Designing an antibody Fv against a DUF2007 domain-containing protein from an unclassified Ammoniphilus

Target sequence: MLQRLWQKWDWDSSRLWCIIYIDSNTFRRDRVGEILRDAGVLVKSSEEHLFVTQEQYDQALVVLKHHGY

Starting design, numbered sequentially along each chain: VH: QVQLVQSGAEVKKPGESLKISCKGSGYTFDFKNVGWVRQKPGKGLEWVGIIFSITNVKRYSPSFQGLVTFSADKSSSTAYLQWSSLQASDTAIYYCARLDLRFPPKGLDVWGQGTTVTVSS VL: QSVLTQPPSASGTPGQRVTISCSGGSSKFGSYSVNWYQQLPATAPKLLIYNNNQRPSGVSDRFSGSKSGTSASLAISGLQSVDEADYFCAALDIEEIYTLFGGGTKLTVL

The two are predicted to dock like this:
Amino acid sequence: MLQRLWQKWDWDSSRLWCIIYIDSNTFRRDRVGEILRDAGVLVKSSEEHLFVTQEQYDQALVVLKHHGY
Amino acid sequence: QVQLVQSGAEVKKPGESLKISCKGSGYTFDFKNVGWVRQKPGKGLEWVGIIFSITNVKRYSPSFQGLVTFSADKSSSTAYLQWSSLQASDTAIYYCARLDLRFPPKGLDVWGQGTTVTVSS
Amino acid sequence: QSVLTQPPSASGTPGQRVTISCSGGSSKFGSYSVNWYQQLPATAPKLLIYNNNQRPSGVSDRFSGSKSGTSASLAISGLQSVDEADYFCAALDIEEIYTLFGGGTKLTVL
């Protein structure tokens, strides 16, 4: 990816969140969220986006790749 | 059929190390995560934290950060809770449990029988 | 560490309906998934209710759960002497992968 859409976004002051997945379909977005959470990745959702922490971003990519994303 | 079987009771002195185990078994058991819960004598349940064996992600309750260490051996379906230096205040029953996060989440749905840890001088 | 508030004790007579309350001290309580556990003496907790009002397979329909605003409730209908136990509520925050427990309620069957 040329550049991750990194925004300094902090729902709590201790974490920085990156977009990991974009989909307007709620069912597909929820499924991706379940996959990540079942692997121990913190996930937040806003609008059409799923966010993971900067710390777990590379782990999240590996998890999604194993599930065909 | 899914079962979590914990190691036996321990009697220790302050300053000693300890590692207790939680082994999963069952036809449908998928050893992915193990949560730990403490219950001090005559008290309620306290969340200690969780380990996800697939990613080796460990999440500790703030009250336990730096006091215990989680580990897991996926090949033997065994999770561990470890202290480097026990204190008398660690005296409690320690439960392991599976945390189900799939929607709708069942939370802590399968529990081990508990391991009693007694720390006394 | 935040603790959910439960009455320390409850009682009822055989055949009656008893309720046990659980209230959160956080505005996030509405977003939590609430579970209920039964703990018989000297045994591990057993899941009775998950996701506010769902019963796992093998749990009697005498047990029911509900959640409203900042509180949740466990109801036990047709009370039996074997229901005498400690009951704990628990709230699950799936975003933080974190569980809060209530202090527990000792149920006595009179």

All structures and binding outcomes here come from prediction, and none has been measured.

Problem. The starting design has no reliable pose, so its contacts are unknown. What follows from changing heavy-chain isoleucine 54 to glutamine in CDR-H2?

Solution. Predicted binding is improved, and this candidate becomes the working design. A pose emerges in which Gln54 just grazes the target's Asp38, Ala39 and His67. A polar side chain may suit this partly exposed spot, though such light contact explains little.

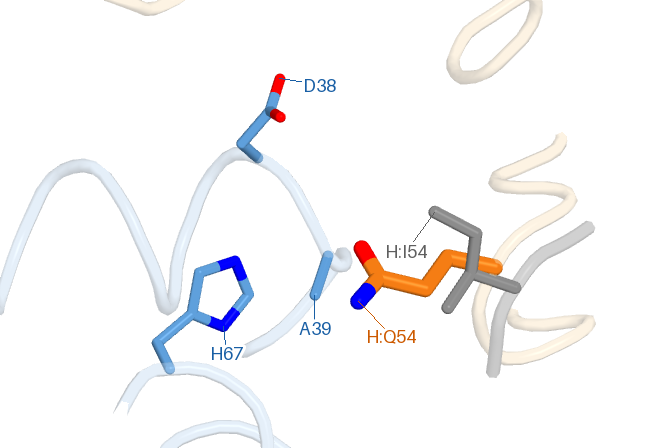
Heavy-chain isoleucine 54 to glutamine beside target Asp38, Ala39 and His67, with the old side chain gray, the new one orange and the target blue. Here and below, any dashes link polar atoms that lie close in one sampled model; a bond that most other predictions lack is treated as absent in the text.

Problem. Heavy-chain Phe52, in CDR-H2, rests against the target's Asp38, Ala39 and Gly40. What is the effect of phenylalanine 52 to leucine?

Solution. The replacement is predicted to be severely damaging and is dropped. No dependable pose remains. Small target residues leave their backbone accessible, and a flat ring probably covers it better than a branched side chain.

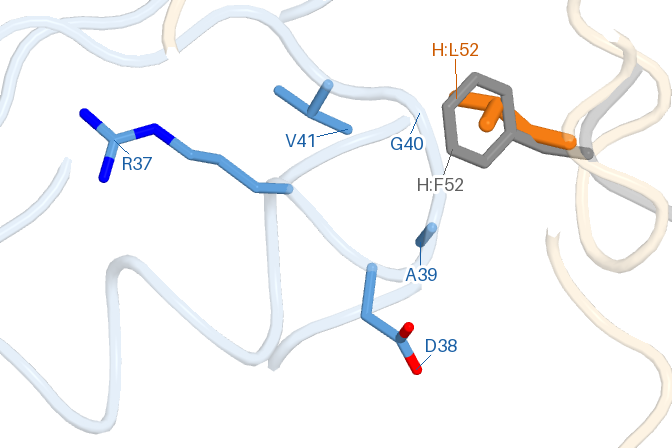
Heavy-chain phenylalanine 52 to leucine, with target Arg37 through Val41.

Problem. Light-chain Tyr98, in CDR-L3, makes no lasting contact with the target. How does tyrosine 98 to phenylalanine fare?

Solution. Predicted binding is unchanged, and the working design keeps tyrosine. Phe98 also stays clear of the target, so the hydroxyl seems dispensable. Elsewhere, the backbone of heavy-chain Thr55 gains a hydrogen bond to target Gln59, without evident benefit.

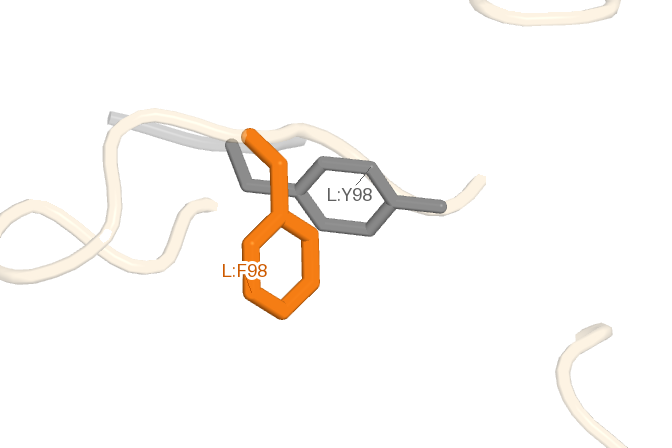
Light-chain tyrosine 98 to phenylalanine, with no target residue near enough to draw.

Problem. In CDR-H2, heavy-chain Phe52 covers target Asp38 through Gly40, while Thr55 hydrogen-bonds to the backbone of target Ala39 and touches that residue and Gln59. What happens with phenylalanine 52 to isoleucine plus threonine 55 to arginine?

Solution. The pair is predicted to destabilize the complex greatly, and neither is kept. The pose becomes uncertain. Losing the ring or crowding the threonine's site with a long, charged side chain could each be responsible.

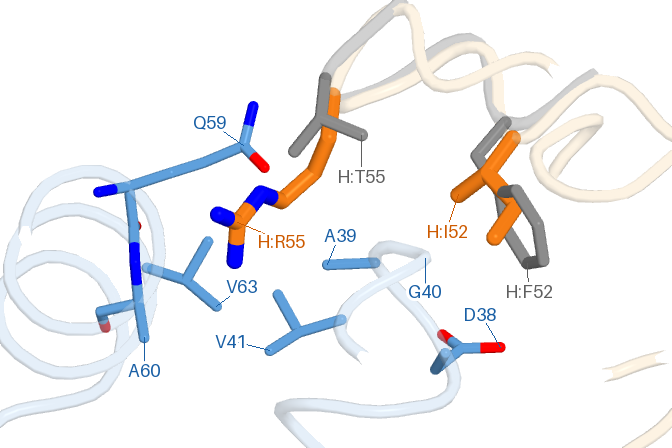
Heavy-chain phenylalanine 52 to isoleucine and threonine 55 to arginine, with target Asp38 through Val41, Gln59, Ala60 and Val63.

Problem. Heavy-chain Val57, in CDR-H2, lies against target Gly40. What does valine 57 to leucine do?

Solution. It is predicted to be tolerated, with no clear gain, so valine stays. Leu57 reaches target Gln59 as well as Gly40, and the heavy-chain Thr55 backbone bonds to Gln59. There appears to be room for a larger side chain, but reach alone is not enough.

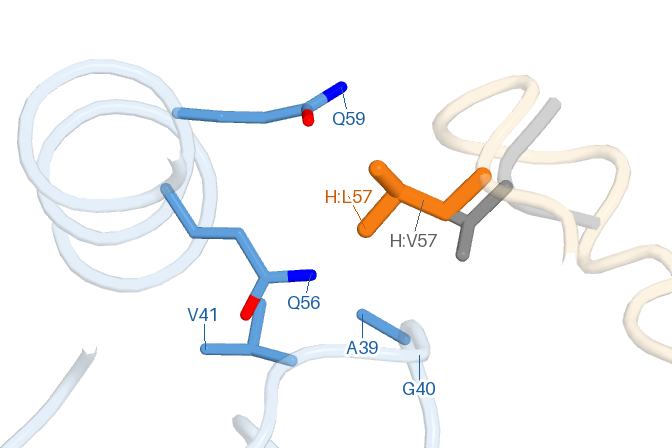
Heavy-chain valine 57 to leucine, with target Ala39, Gly40, Val41, Gln56 and Gln59.

Problem. Light-chain Ile97, in CDR-L3, sits against the target's Gly40 and Leu42. How does isoleucine 97 to lysine compare?

Solution. This candidate underperforms badly in silico and is discarded. It has no convincing pose. Lysine likely brings a charge onto a nonpolar patch, where it would shed water without finding a partner.

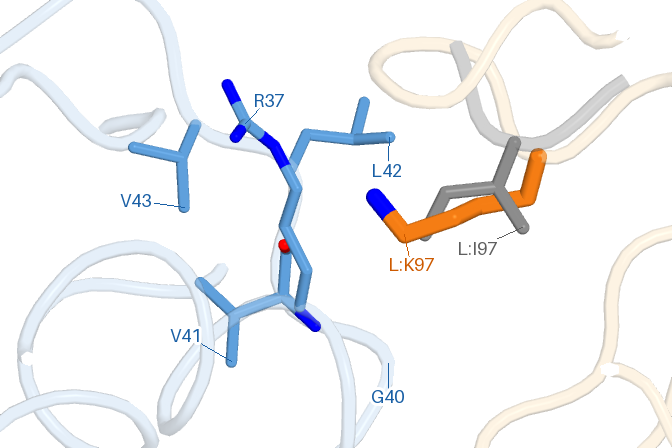
Light-chain isoleucine 97 to lysine, with target Arg37 and Gly40 through Val43.

Problem. Heavy-chain Lys32, in CDR-H1, leans on target Asp38 and forms a salt bridge with it, while Arg102, in CDR-H3, brushes target Glu34. What comes of lysine 32 to leucine together with arginine 102 to glutamate?

Solution. Predicted binding is reduced, and the working design stands. The pose is no longer well defined. Leucine cannot form the salt bridge, and glutamate brings negative charge toward an acidic helix, so either could contribute.

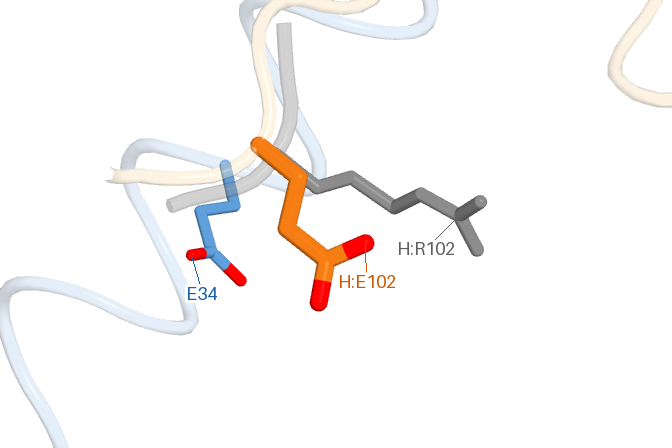
Heavy-chain arginine 102 to glutamate, with target Glu34.

Problem. Heavy-chain Phe52 still spans target Asp38, Ala39 and Gly40. What does phenylalanine 52 to isoleucine do by itself?

Solution. It is predicted to impair binding severely and is rejected. Again no pose can be trusted. Both leucine and isoleucine fall short, suggesting that the ring's size and shape matter beyond hydrophobicity. This replacement could alone account for the earlier pair's result, leaving the effect of arginine at heavy-chain 55 unknown.

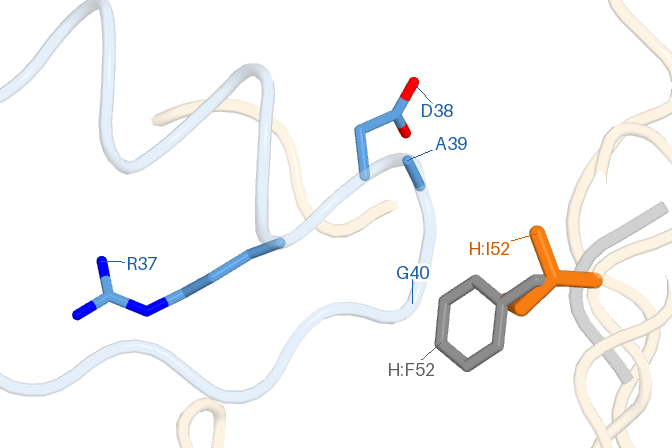
Heavy-chain phenylalanine 52 to isoleucine, with target Arg37 through Gly40.

Problem. Heavy-chain Val57 contacts only Gly40 on the target. What is the result of valine 57 to isoleucine?

Solution. The replacement is predicted to be advantageous and enters the working design. Ile57 touches target Gly40 and Gln59, while heavy-chain Thr55 loses its contact with Gln59 and light-chain Glu96 comes near the like-charged target Asp12. Leucine reached the same two residues without benefit, so the contacts do not explain the gain. Perhaps isoleucine helps by adding length while keeping valine's branching next to the backbone.

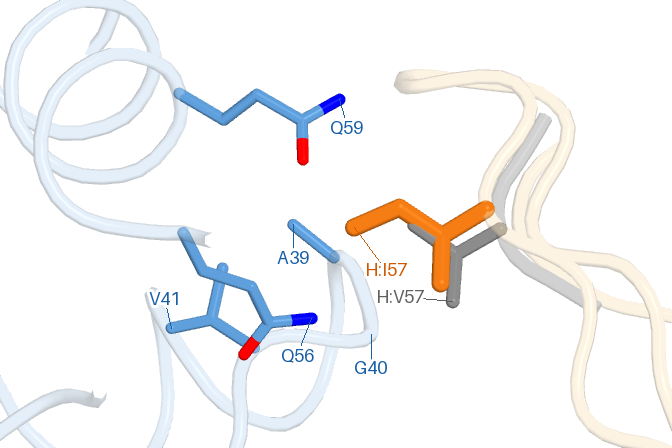
Heavy-chain valine 57 to isoleucine, with target Ala39, Gly40, Val41, Gln56 and Gln59.

Problem. In CDR-L3, light-chain Glu96 forms a salt bridge with target Arg15 and lies near Asp12, while Tyr98 has no stable target contact. What follows from glutamate 96 to aspartate with tyrosine 98 to phenylalanine?

Solution. Together they are predicted to impair binding, so both are set aside. Asp96 pairs with target Lys44 instead of Arg15, and Phe98 remains out of contact. Since Phe98 was neutral in an earlier design, the shorter acid is the likelier cause, perhaps because it cannot reach Arg15.

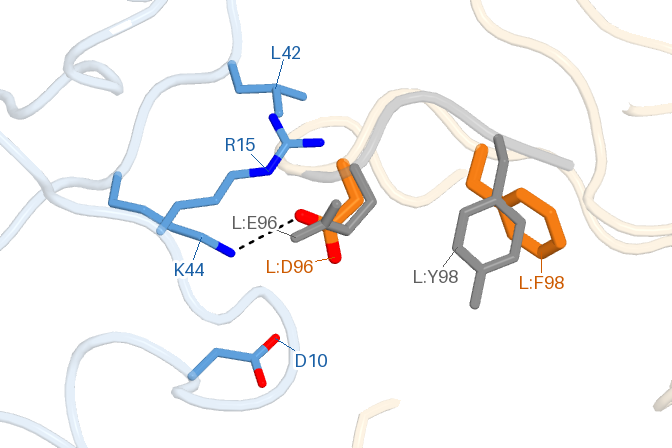
Light-chain glutamate 96 to aspartate and tyrosine 98 to phenylalanine, with target Asp10, Arg15, Leu42 and Lys44.

Problem. In CDR-H3, heavy-chain Arg102 now lies against target Glu34 and Asp38, and the backbone of Phe103 hydrogen-bonds to Glu34. How do arginine 102 to glycine and phenylalanine 103 to asparagine fare together?

Solution. The candidate outperforms the working design in silico and takes its place. Gly102 only skims Glu34, and Asn103 hydrogen-bonds to target Asp30. Heavy-chain Thr55 regains contact with target Gln59, the light-chain Ile94 backbone bonds to target Arg37, and light-chain Glu95 loses a salt bridge with target Lys44. A smaller, polar loop tip may settle better against the acidic helix, but neither replacement can be credited alone.

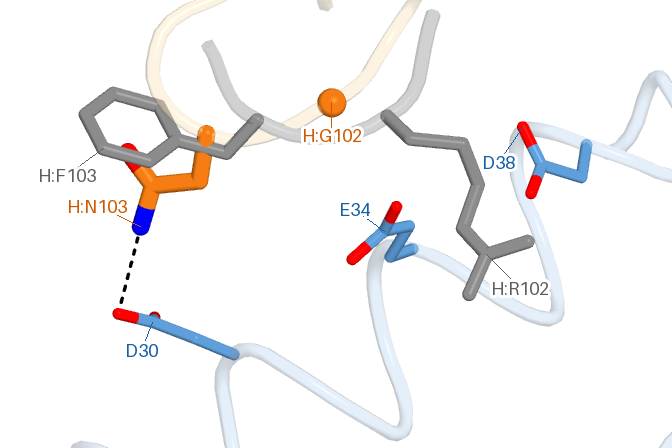
Heavy-chain arginine 102 to glycine and phenylalanine 103 to asparagine, with target Asp30, Glu34 and Asp38.

Problem. Heavy-chain Thr55 hydrogen-bonds to the backbone of target Ala39 and nestles against Ala39 and Gln59. What is the effect of threonine 55 to aspartate?

Solution. Predicted binding is sharply reduced, and threonine is retained. No reliable pose is found. The threonine hydroxyl probably donates to a backbone carbonyl, something a charged aspartate cannot do, and burying that charge would add a further cost.

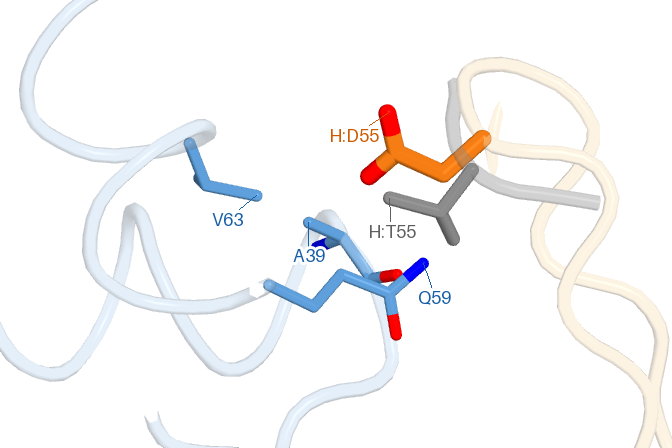
Heavy-chain threonine 55 to aspartate, with target Ala39, Gln59 and Val63.

Problem. In CDR-H3, heavy-chain Gly102 grazes target Glu34, and Pro105 has no consistent target contact. What happens with glycine 102 to arginine plus proline 105 to phenylalanine?

Solution. The combination is predicted to be highly damaging and is not adopted. The binder shifts, with Arg102 against target Asp38 and Phe105 still out of contact. Heavy-chain Lys32 loses its packing against Asp38, Thr55 its contact with target Gln59, and Asn103 its bond to target Asp30. Removing proline may reshape the loop, although two simultaneous replacements leave the cause open.

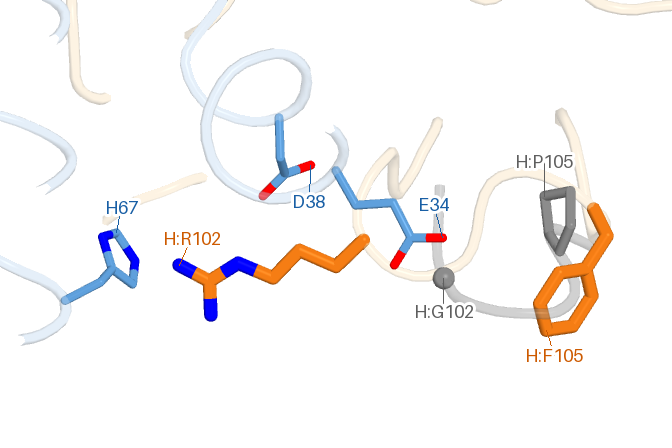
Heavy-chain glycine 102 to arginine and proline 105 to phenylalanine, with target Glu34, Asp38 and His67.

Problem. Heavy-chain Thr55 bonds to the target's Ala39 backbone and touches Ala39 and Gln59, while Asn103 bonds to target Asp30. What comes of threonine 55 to serine with asparagine 103 to threonine?

Solution. The pair is predicted to destabilize the complex, and the working design is kept. Ser55 preserves both interactions with Ala39 but loses Gln59, and Thr103 makes no sustained contact. The missing methyl group, the missing amide, or both may be to blame.

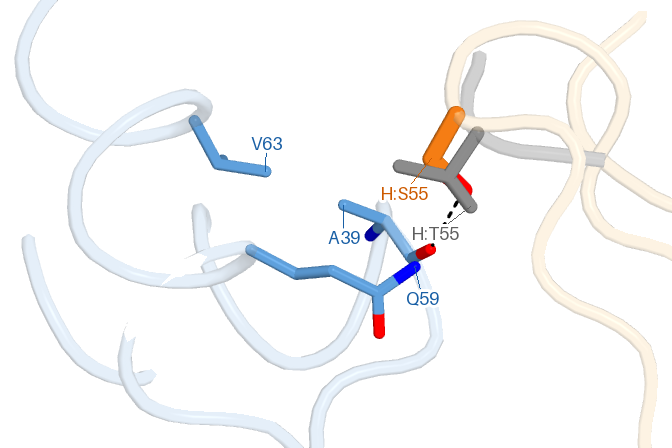
Heavy-chain threonine 55 to serine, with target Ala39, Gln59 and Val63.

Problem. Light-chain Ile94, in CDR-L3, rests on target Arg37 and hydrogen-bonds to it through its own backbone. What does isoleucine 94 to valine do?

Solution. Predicted binding is essentially unchanged, so isoleucine remains. Val94 keeps the packing but loses the hydrogen bond, which suggests that neither this bond nor the extra carbon contributes much.

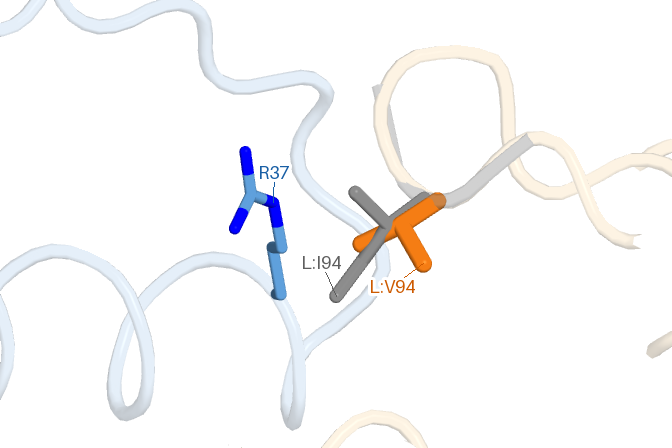
Light-chain isoleucine 94 to valine, with target Arg37.

Problem. Heavy-chain Gly102 lightly touches target Glu34, and light-chain Tyr32, in CDR-L1, has no persistent target contact. How does heavy-chain glycine 102 to arginine with light-chain tyrosine 32 to phenylalanine compare?

Solution. The pair is predicted to be tolerated, but brings no gain and is not carried forward. Arg102 only brushes Glu34, Phe32 stays off the target, and heavy-chain Asn103 loses its bond to target Asp30. That bond thus seems dispensable here. Arginine's acceptability also points to Phe105, alone or with Arg102, as the likely source of the earlier large loss.

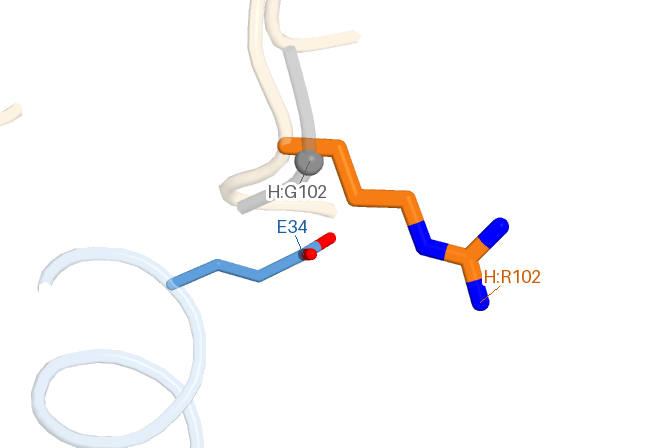
Heavy-chain glycine 102 to arginine, with target Glu34.

The best design overall carries four heavy-chain replacements: isoleucine 54 to glutamine, valine 57 to isoleucine, arginine 102 to glycine and phenylalanine 103 to asparagine. Its predicted binding is greatly improved over the start, with moderate confidence in the interface.

Final design: VH: QVQLVQSGAEVKKPGESLKISCKGSGYTFDFKNVGWVRQKPGKGLEWVGIIFSQTNIKRYSPSFQGLVTFSADKSSSTAYLQWSSLQASDTAIYYCARLDLGNPPKGLDVWGQGTTVTVSS VL: QSVLTQPPSASGTPGQRVTISCSGGSSKFGSYSVNWYQQLPATAPKLLIYNNNQRPSGVSDRFSGSKSGTSASLAISGLQSVDEADYFCAALDIEEIYTLFGGGTKLTVL

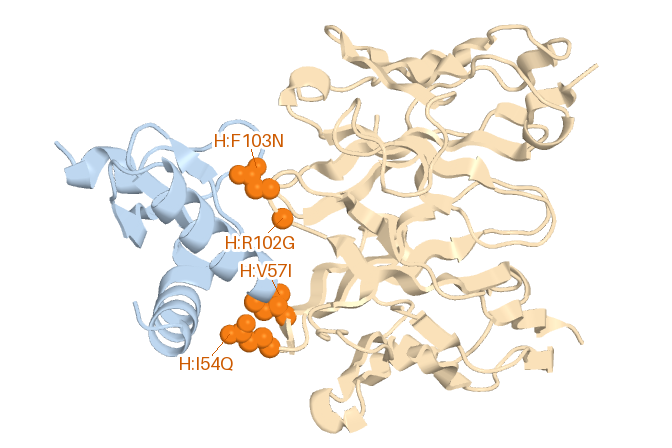
The whole final complex, with the target pale blue, the binder pale orange and side chains that differ from the start as orange spheres.

The predictions favor a binder that fits closely around the target's Arg37 through Leu42. That means an aromatic ring at heavy-chain 52 over Asp38 through Gly40, threonine at heavy-chain 55 bonding to the Ala39 backbone, isoleucine at heavy-chain 57 reaching Gly40 and Gln59, and a hydrophobic residue at light-chain 97 against Gly40 and Leu42. Heavy-chain Leu101 and either isoleucine or valine at light-chain 94 lie against target Arg37.

Around this core they favor glutamine at heavy-chain 54 and, on the evidence of paired replacements, heavy-chain Lys32 facing target Asp38, light-chain Glu96 facing target Arg15, and heavy-chain Asn103 near target Asp30, with glycine or arginine at heavy-chain 102. They argue most strongly against leucine or isoleucine at heavy-chain 52, aspartate at heavy-chain 55 and lysine at light-chain 97, and more tentatively against replacing heavy-chain Pro105 with a bulky residue.